The target is a bacterial type II toxin-antitoxin system RelE/ParE family toxin.

Target sequence: MSEYYIVFSPRARQRLAEVADYLYQQNLSQRFVLDYLQRFEDWLNTLLLQFPESGTPMPEFGDNIRRVVYQQYSFLYRLKGNSIEILTVYRENQP

Starting minibinder sequence: MLQKFIELGQPIANIAKQQGVDPKKSRELSKELNKIIDKRGEGAVKKLTVVIRKMFKLLKKSPKIPKSLLKTIELHEKEFEKEVAQ

In silico complex, binder last:
């Protein structure tokens, strides 16, 4: 069984910072926002490290790109060898 | 161990949801899973075992599961059953 690992691209990190800013605009505390974002990482680790192929293929964005959804947010990732690179994050209902 | 089965059960329920596998049955199994996780009383491991087995059966018979994902599901099922047999 191959061991997989997750990395966040600079774009994905920037998008997560934007998600944090959005949550602060909803008057949520810093601790709540940090815990909320930690749940994204925990969920991605639990799902993708065991089932790297669980995301929906998104060939319109390129080879080996897939999408998973967690709590109104979509995560695009690239699966290449043992690497799971989170490419971006966006809201499911965002135009 | 109980936590290990929780960490397997929640992803396979999510896979069923994301892949659109038998939505009614998937919701019923997910609800049962969450109830067991919330209560965690005596016999939780046995109850989780039953639900996880049902989820594996549901996923394995679905035509909606891609072959590469099916292989990984089957590998985790094999490892899960070894844990159960200990």

All structures and effects on binding described here are computed predictions, not laboratory measurements.

The first variant combines two edits in the binder's helix 1, I to Y at position 15 and Q to M at position 18. Computed binding goes down sharply. In the starting design, I15 rests against target F51 and S54, while Q18 only grazes the target around L47, S54 and V68. The variant has no reliable bound arrangement, and this comparison cannot divide the loss between the edits.

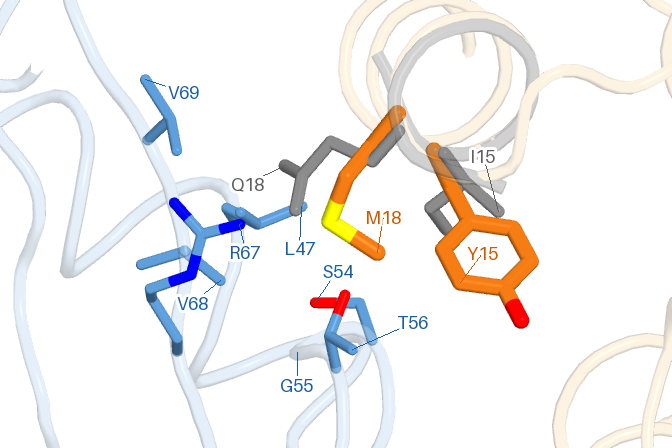
I to Y at position 15 and Q to M at position 18, overlaid on the earlier design's pose near target L47, S54 and V68, with old side chains gray, new ones orange and target residues blue. Throughout, dashed lines are the polar contacts of just the one model drawn; the text follows the consensus of the predictions, so the two can differ.

Changing Q to D at position 10, also in helix 1, is predicted to be harmful. Q10 has no lasting contact with the target, yet with aspartate the binder's placement becomes uncertain. The contacts do not explain this, although aspartate's charge or its low preference for helices could contribute.

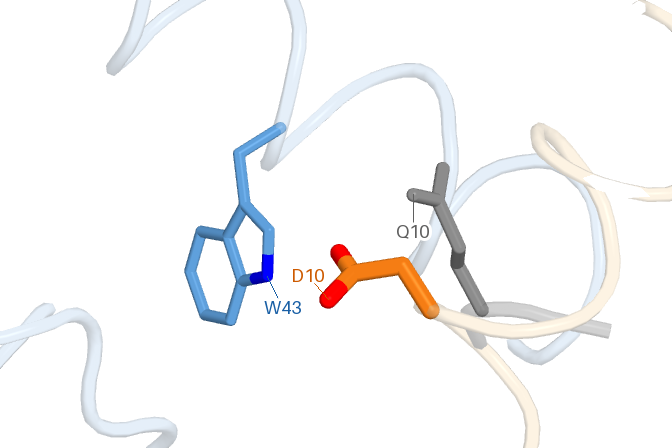
Q to D at position 10, shown with target W43.

With H to T at position 76, in helix 4, the binder greatly underperforms in silico. H76 lies against target Q50 and F51 and forms a hydrogen bond to the Q50 backbone. Threonine can also form hydrogen bonds, but it is probably too short to stand in for the ring, and no well-defined complex is predicted.

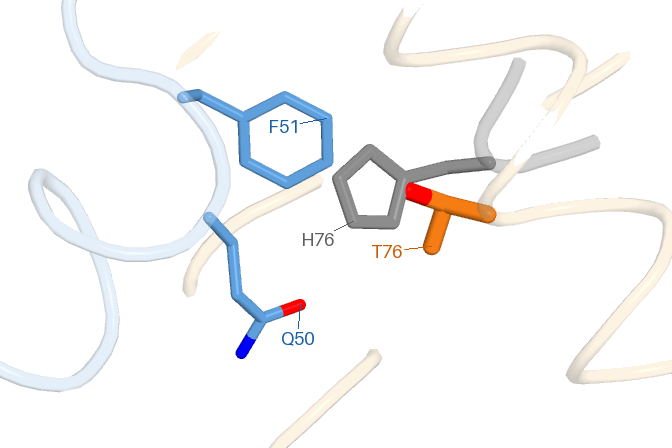
H to T at position 76, beside target Q50 and F51.

Made alone, Q to M at position 18 lowers computed binding. Glutamine's light contacts give way to an unsettled binding mode, which may mean that a polar amide suits this edge of the interface better than a nonpolar chain. The loss is smaller than in the first variant, suggesting that tyrosine at position 15 adds harm there.

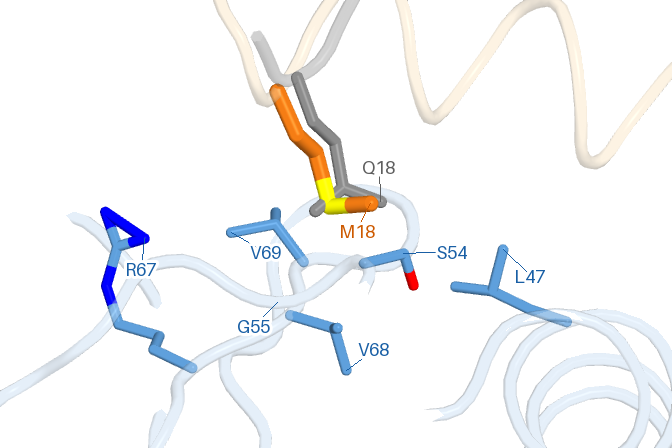
Q to M at position 18, with target L47, S54, G55 and R67 to V69.

Another variant changes H to E at position 76, and computed binding falls steeply. The binder can no longer be placed with confidence. Glutamate reaches further than threonine, but it has no ring to lay against target Q50 and F51 and, when charged, no hydrogen to donate to a backbone carbonyl. Polarity alone seems insufficient here.

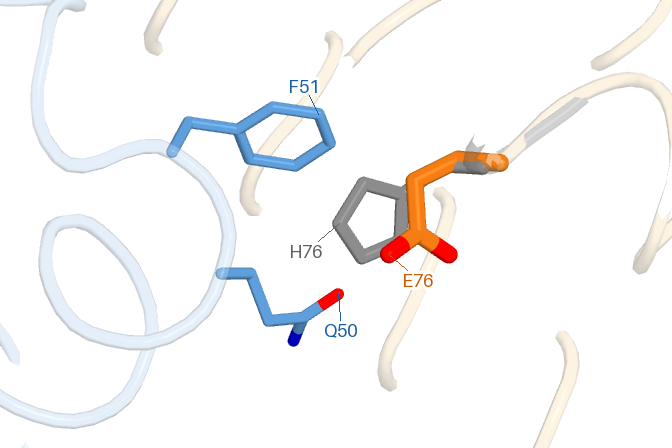
H to E at position 76, beside target Q50 and F51.

In helix 4, I to Y at position 73 is predicted to be very harmful. I73 is among the nonpolar binder side chains gathered around target F51, and with tyrosine no dependable complex emerges. A larger, hydroxyl-tipped ring may fit poorly in the space that isoleucine fills.

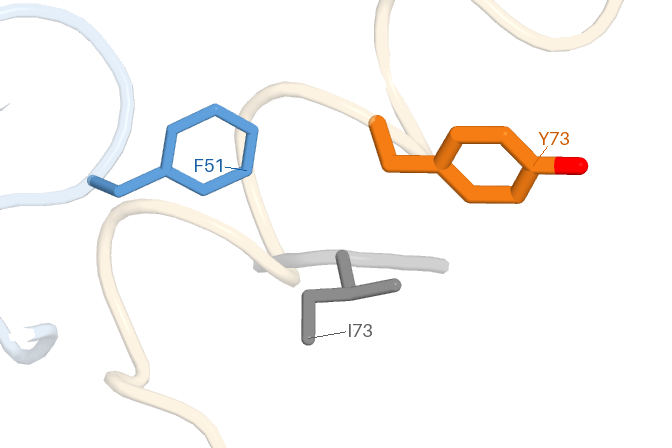
I to Y at position 73, overlaid on the earlier design's pose beside target F51.

The variant with L to D at position 8 underperforms in silico by a wide margin. L8 meets target F51 from helix 1, whereas the aspartate variant finds no convincing position on the target. The edit probably both removes a well-fitted nonpolar surface and puts a charge where burial is costly. The starting sequence remains the best design so far.

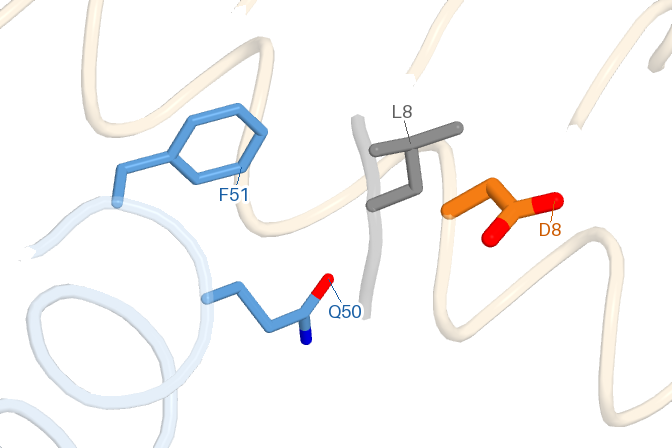
L to D at position 8, with target Q50 and F51.

The next variant pairs E to N at position 7 with L to R at position 75, and computed binding goes up. In helix 1, N7 keeps the backbone hydrogen bond that E7 makes to target Q50 and adds contact with target T46. In helix 4, L75 touches target M1, but R75 has no consistent partner. The added T46 contact is a plausible cause, as is the shift in surface charge, but neither edit is tested alone. Both are carried forward.

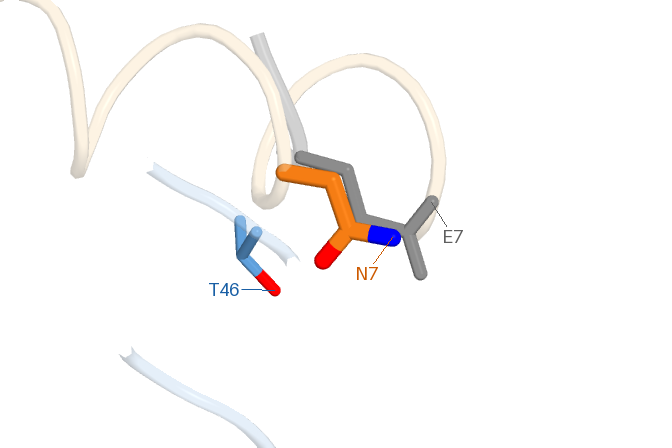
E to N at position 7, beside target T46.

On this new background, I to V at position 12 together with S to R at position 68 is predicted to be harmful. V12 in helix 1 still touches target F51, as I12 does. In helix 4, R68 loses the glancing contact of S68 with target E53, while R75 now reaches target M1. The smaller valine may cover F51 less fully, although the arginine could equally be responsible. Neither edit is kept.

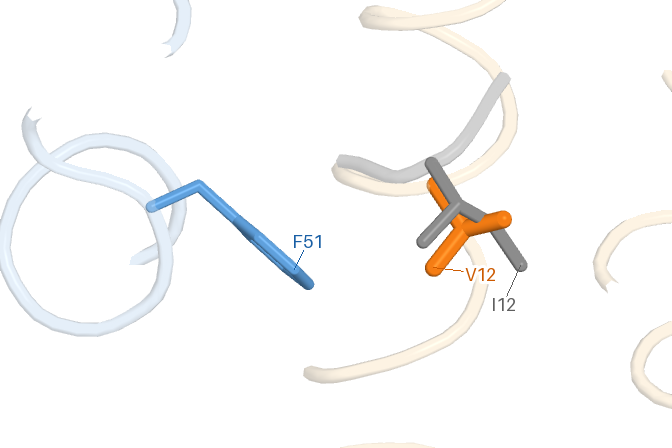
I to V at position 12, beside target F51.

Changing H to M at position 76 sends computed binding far below that of the best design so far. Methionine could offer nonpolar contact with target F51, but it cannot reproduce histidine's hydrogen bond to the target Q50 backbone, and the complex becomes poorly defined. Together with threonine and glutamate, it suggests that this site needs a flat ring and a hydrogen-bonding group in the same side chain.

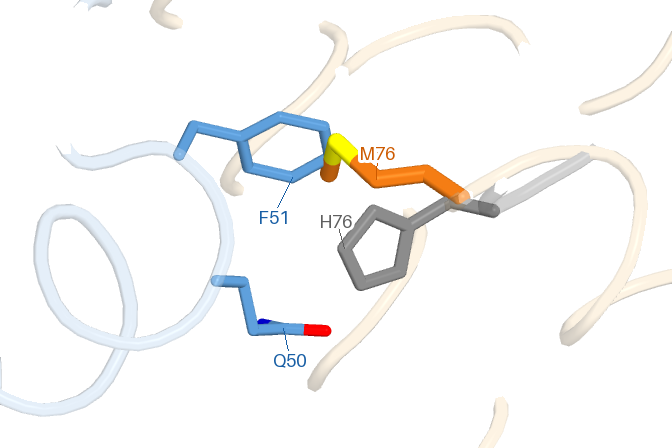
H to M at position 76, overlaid on the earlier design's pose with target Q50 and F51.

With L to Y at position 8, the binder strongly underperforms in silico. Leucine's contact with target F51 is replaced by no clear binding arrangement at all. Aromatic rings often pair favorably, but the results for tyrosine and aspartate together imply that this position depends on leucine's size and shape as well as its nonpolar character.

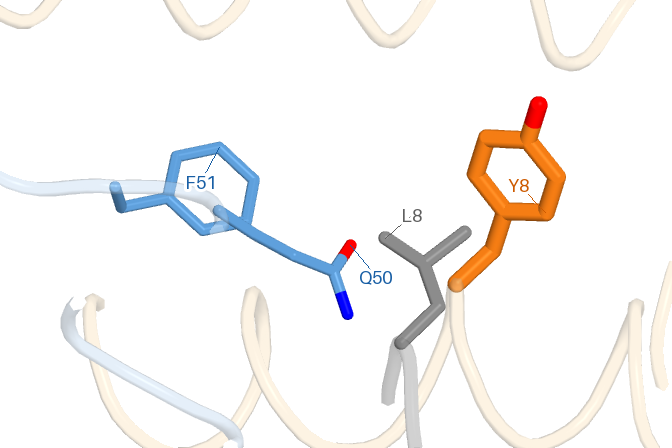
L to Y at position 8, with target Q50 and F51.

Further along helix 1, Q to W at position 19 raises computed binding greatly. Like glutamine, tryptophan forms a hydrogen bond to the backbone of target S54, and its broad ring also lies against T56 and P57 in the same loop. Binder N14 and Q18 gain hydrogen bonds to the backbone of target V69, in a nearby strand. The likely advantage is that tryptophan adds buried surface without giving up the polar interaction, perhaps settling this part of the helix. This variant becomes the best design so far.

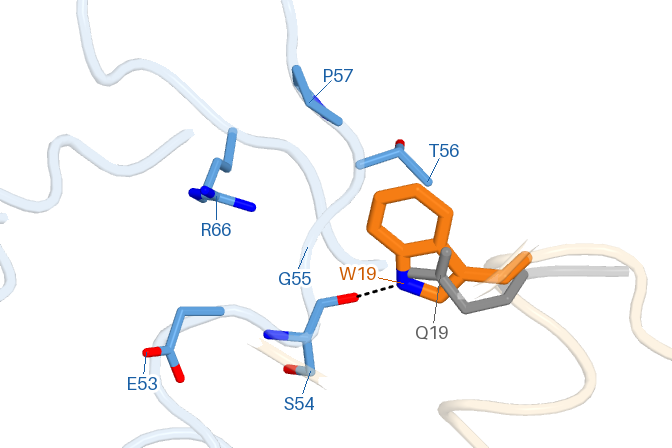
Q to W at position 19, with target E53 to P57 and R66.

The edit L to W at position 8 is predicted to be highly harmful. Unlike leucine, W8 holds no regular contact with target F51 or any other target residue. Neighboring binder N7 loses its contact with target T46 and its hydrogen bond to Q50, although binder N14 gains contact with target L47. The bulky ring appears to unseat this end of the helix, and leucine stays.

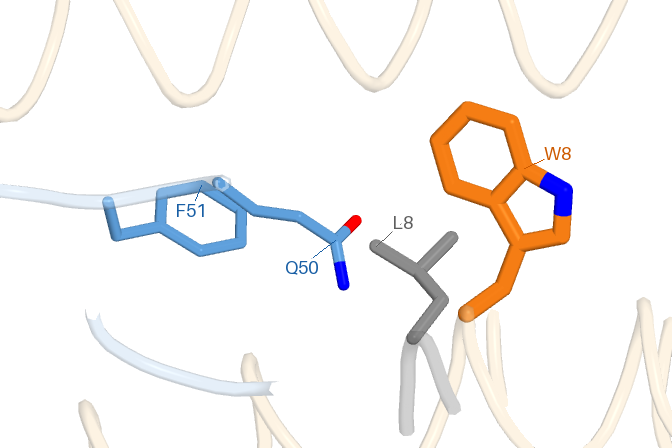
L to W at position 8, with target Q50 and F51.

For L to R at position 69, computed binding drops markedly. In the best design so far, this helix 4 leucine sits against target E53 and S54. Arginine might seem a natural partner for E53, yet the variant has no trustworthy placement on the target. Compact nonpolar contact with the loop apparently matters more than a possible charge pair.

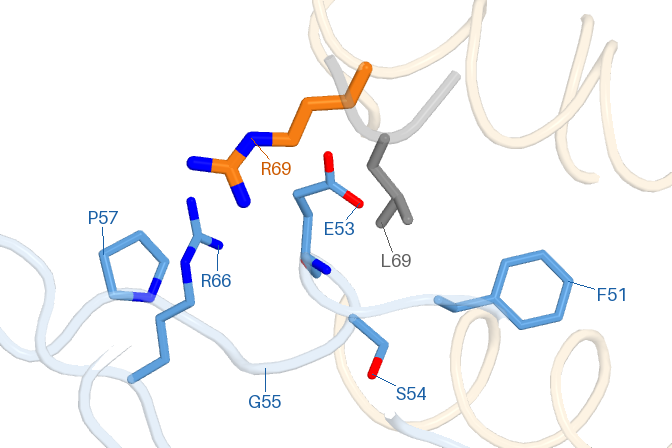
L to R at position 69, overlaid on the earlier design's pose near target F51, E53 and S54.

The variant with N to Y at position 14, in helix 1, outperforms the best design so far in silico. Tyrosine retains a hydrogen bond to the backbone of target V69 and adds contact with target W43, L47 and V68. Binder Q18 loses its contact with V68 and its hydrogen bond to V69, but covering the nonpolar patch between the target's helix and strand seems to outweigh this. Y14 is carried forward.

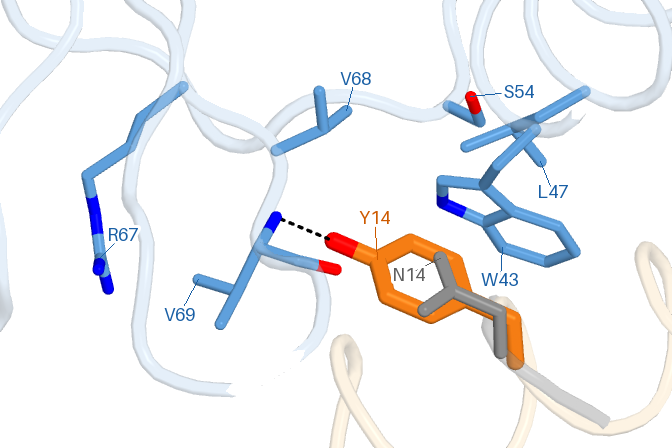
N to Y at position 14, with target W43, L47, V68 and V69.

Combining W to Q at position 19 with R to S at position 75 brings computed binding down substantially. W19 forms a hydrogen bond to the target S54 backbone and covers S54, T56 and P57, whereas Q19 merely brushes S54. Neither arginine nor serine at position 75 engages the target consistently. Given the earlier gain from tryptophan alone, its removal probably explains most of the loss. Both edits are set aside.

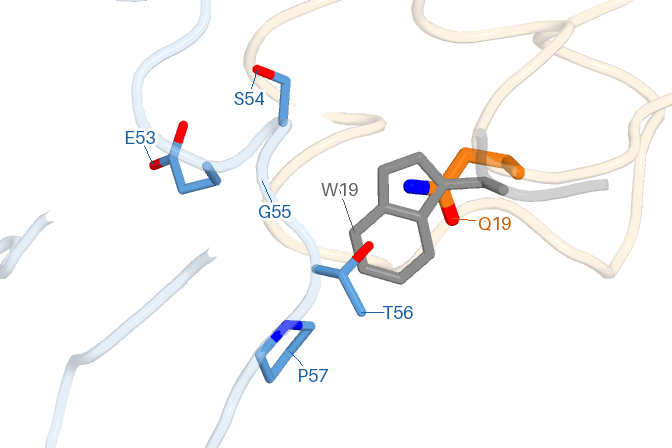
W to Q at position 19, with target E53 to P57.

Repeated in the design that now carries N7, Y14, W19 and R75, I to Y at position 73 is again predicted to be very harmful. This time tyrosine touches target F51, as isoleucine does, and binder I15 gains contact with target L47, so the contacts do not account for the loss. A poor fit of the larger ring would be consistent with both tests of this edit. Isoleucine is retained.

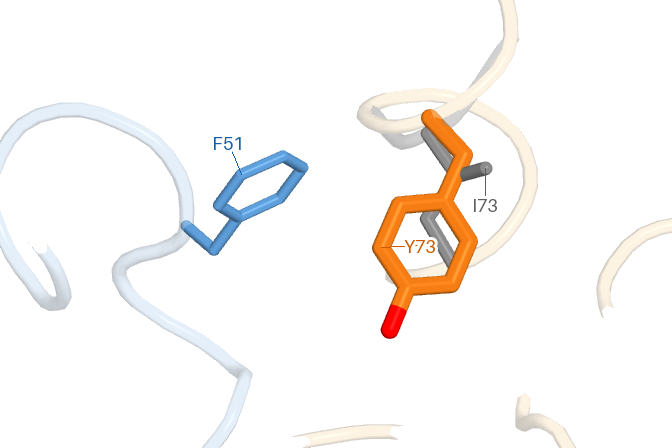
I to Y at position 73, beside target F51.

The best design overall carries E to N at position 7, N to Y at position 14, Q to W at position 19 and L to R at position 75. It far outperforms the starting design in silico, and its interface is predicted with confidence.

Its sequence is: MLQKFINLGQPIAYIAKQWGVDPKKSRELSKELNKIIDKRGEGAVKKLTVVIRKMFKLLKKSPKIPKSLLKTIERHEKEFEKEVAQ

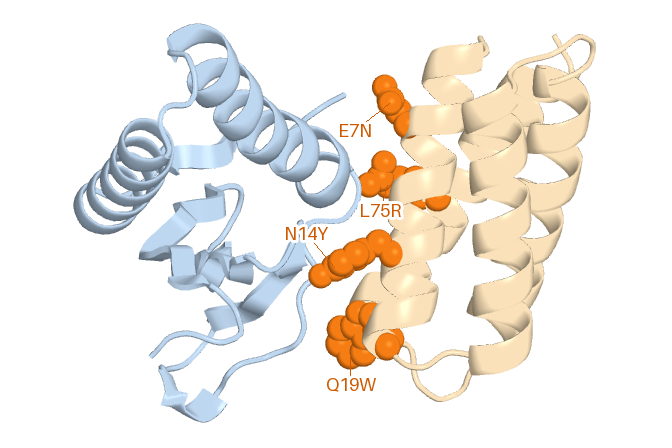
The whole final complex, with the target pale blue, the binder pale orange and the side chains that differ from the start as orange spheres.

The predictions favor a binder that encloses target F51 between helices 1 and 4, using L8, P11, I12, I15, L69, T72 and I73. These side chains are modest in size and mostly nonpolar. Binder H76 completes the enclosure with a ring that also forms a hydrogen bond to the target Q50 backbone, and none of the replacements tried matches it.

Large aromatic residues are favored beside this cluster, where they combine broad contact with a hydrogen bond to the target backbone. Binder W19 bonds to S54 and covers T56 and P57, while Y14 bonds to V69 and covers W43, L47 and V68. Binder N7, which contacts target T46 and Q50, is supported only as a pair with R75.

The predictions argue against aromatic bulk at binder positions 8 and 73, and probably 15, and against aspartate at 8 or 10, arginine at 69 and methionine at 18. Overall, they favor preserving the close fit around target F51 and extending contact over the neighboring loop and strand, with side chains that keep hydrogen bonds to the target backbone.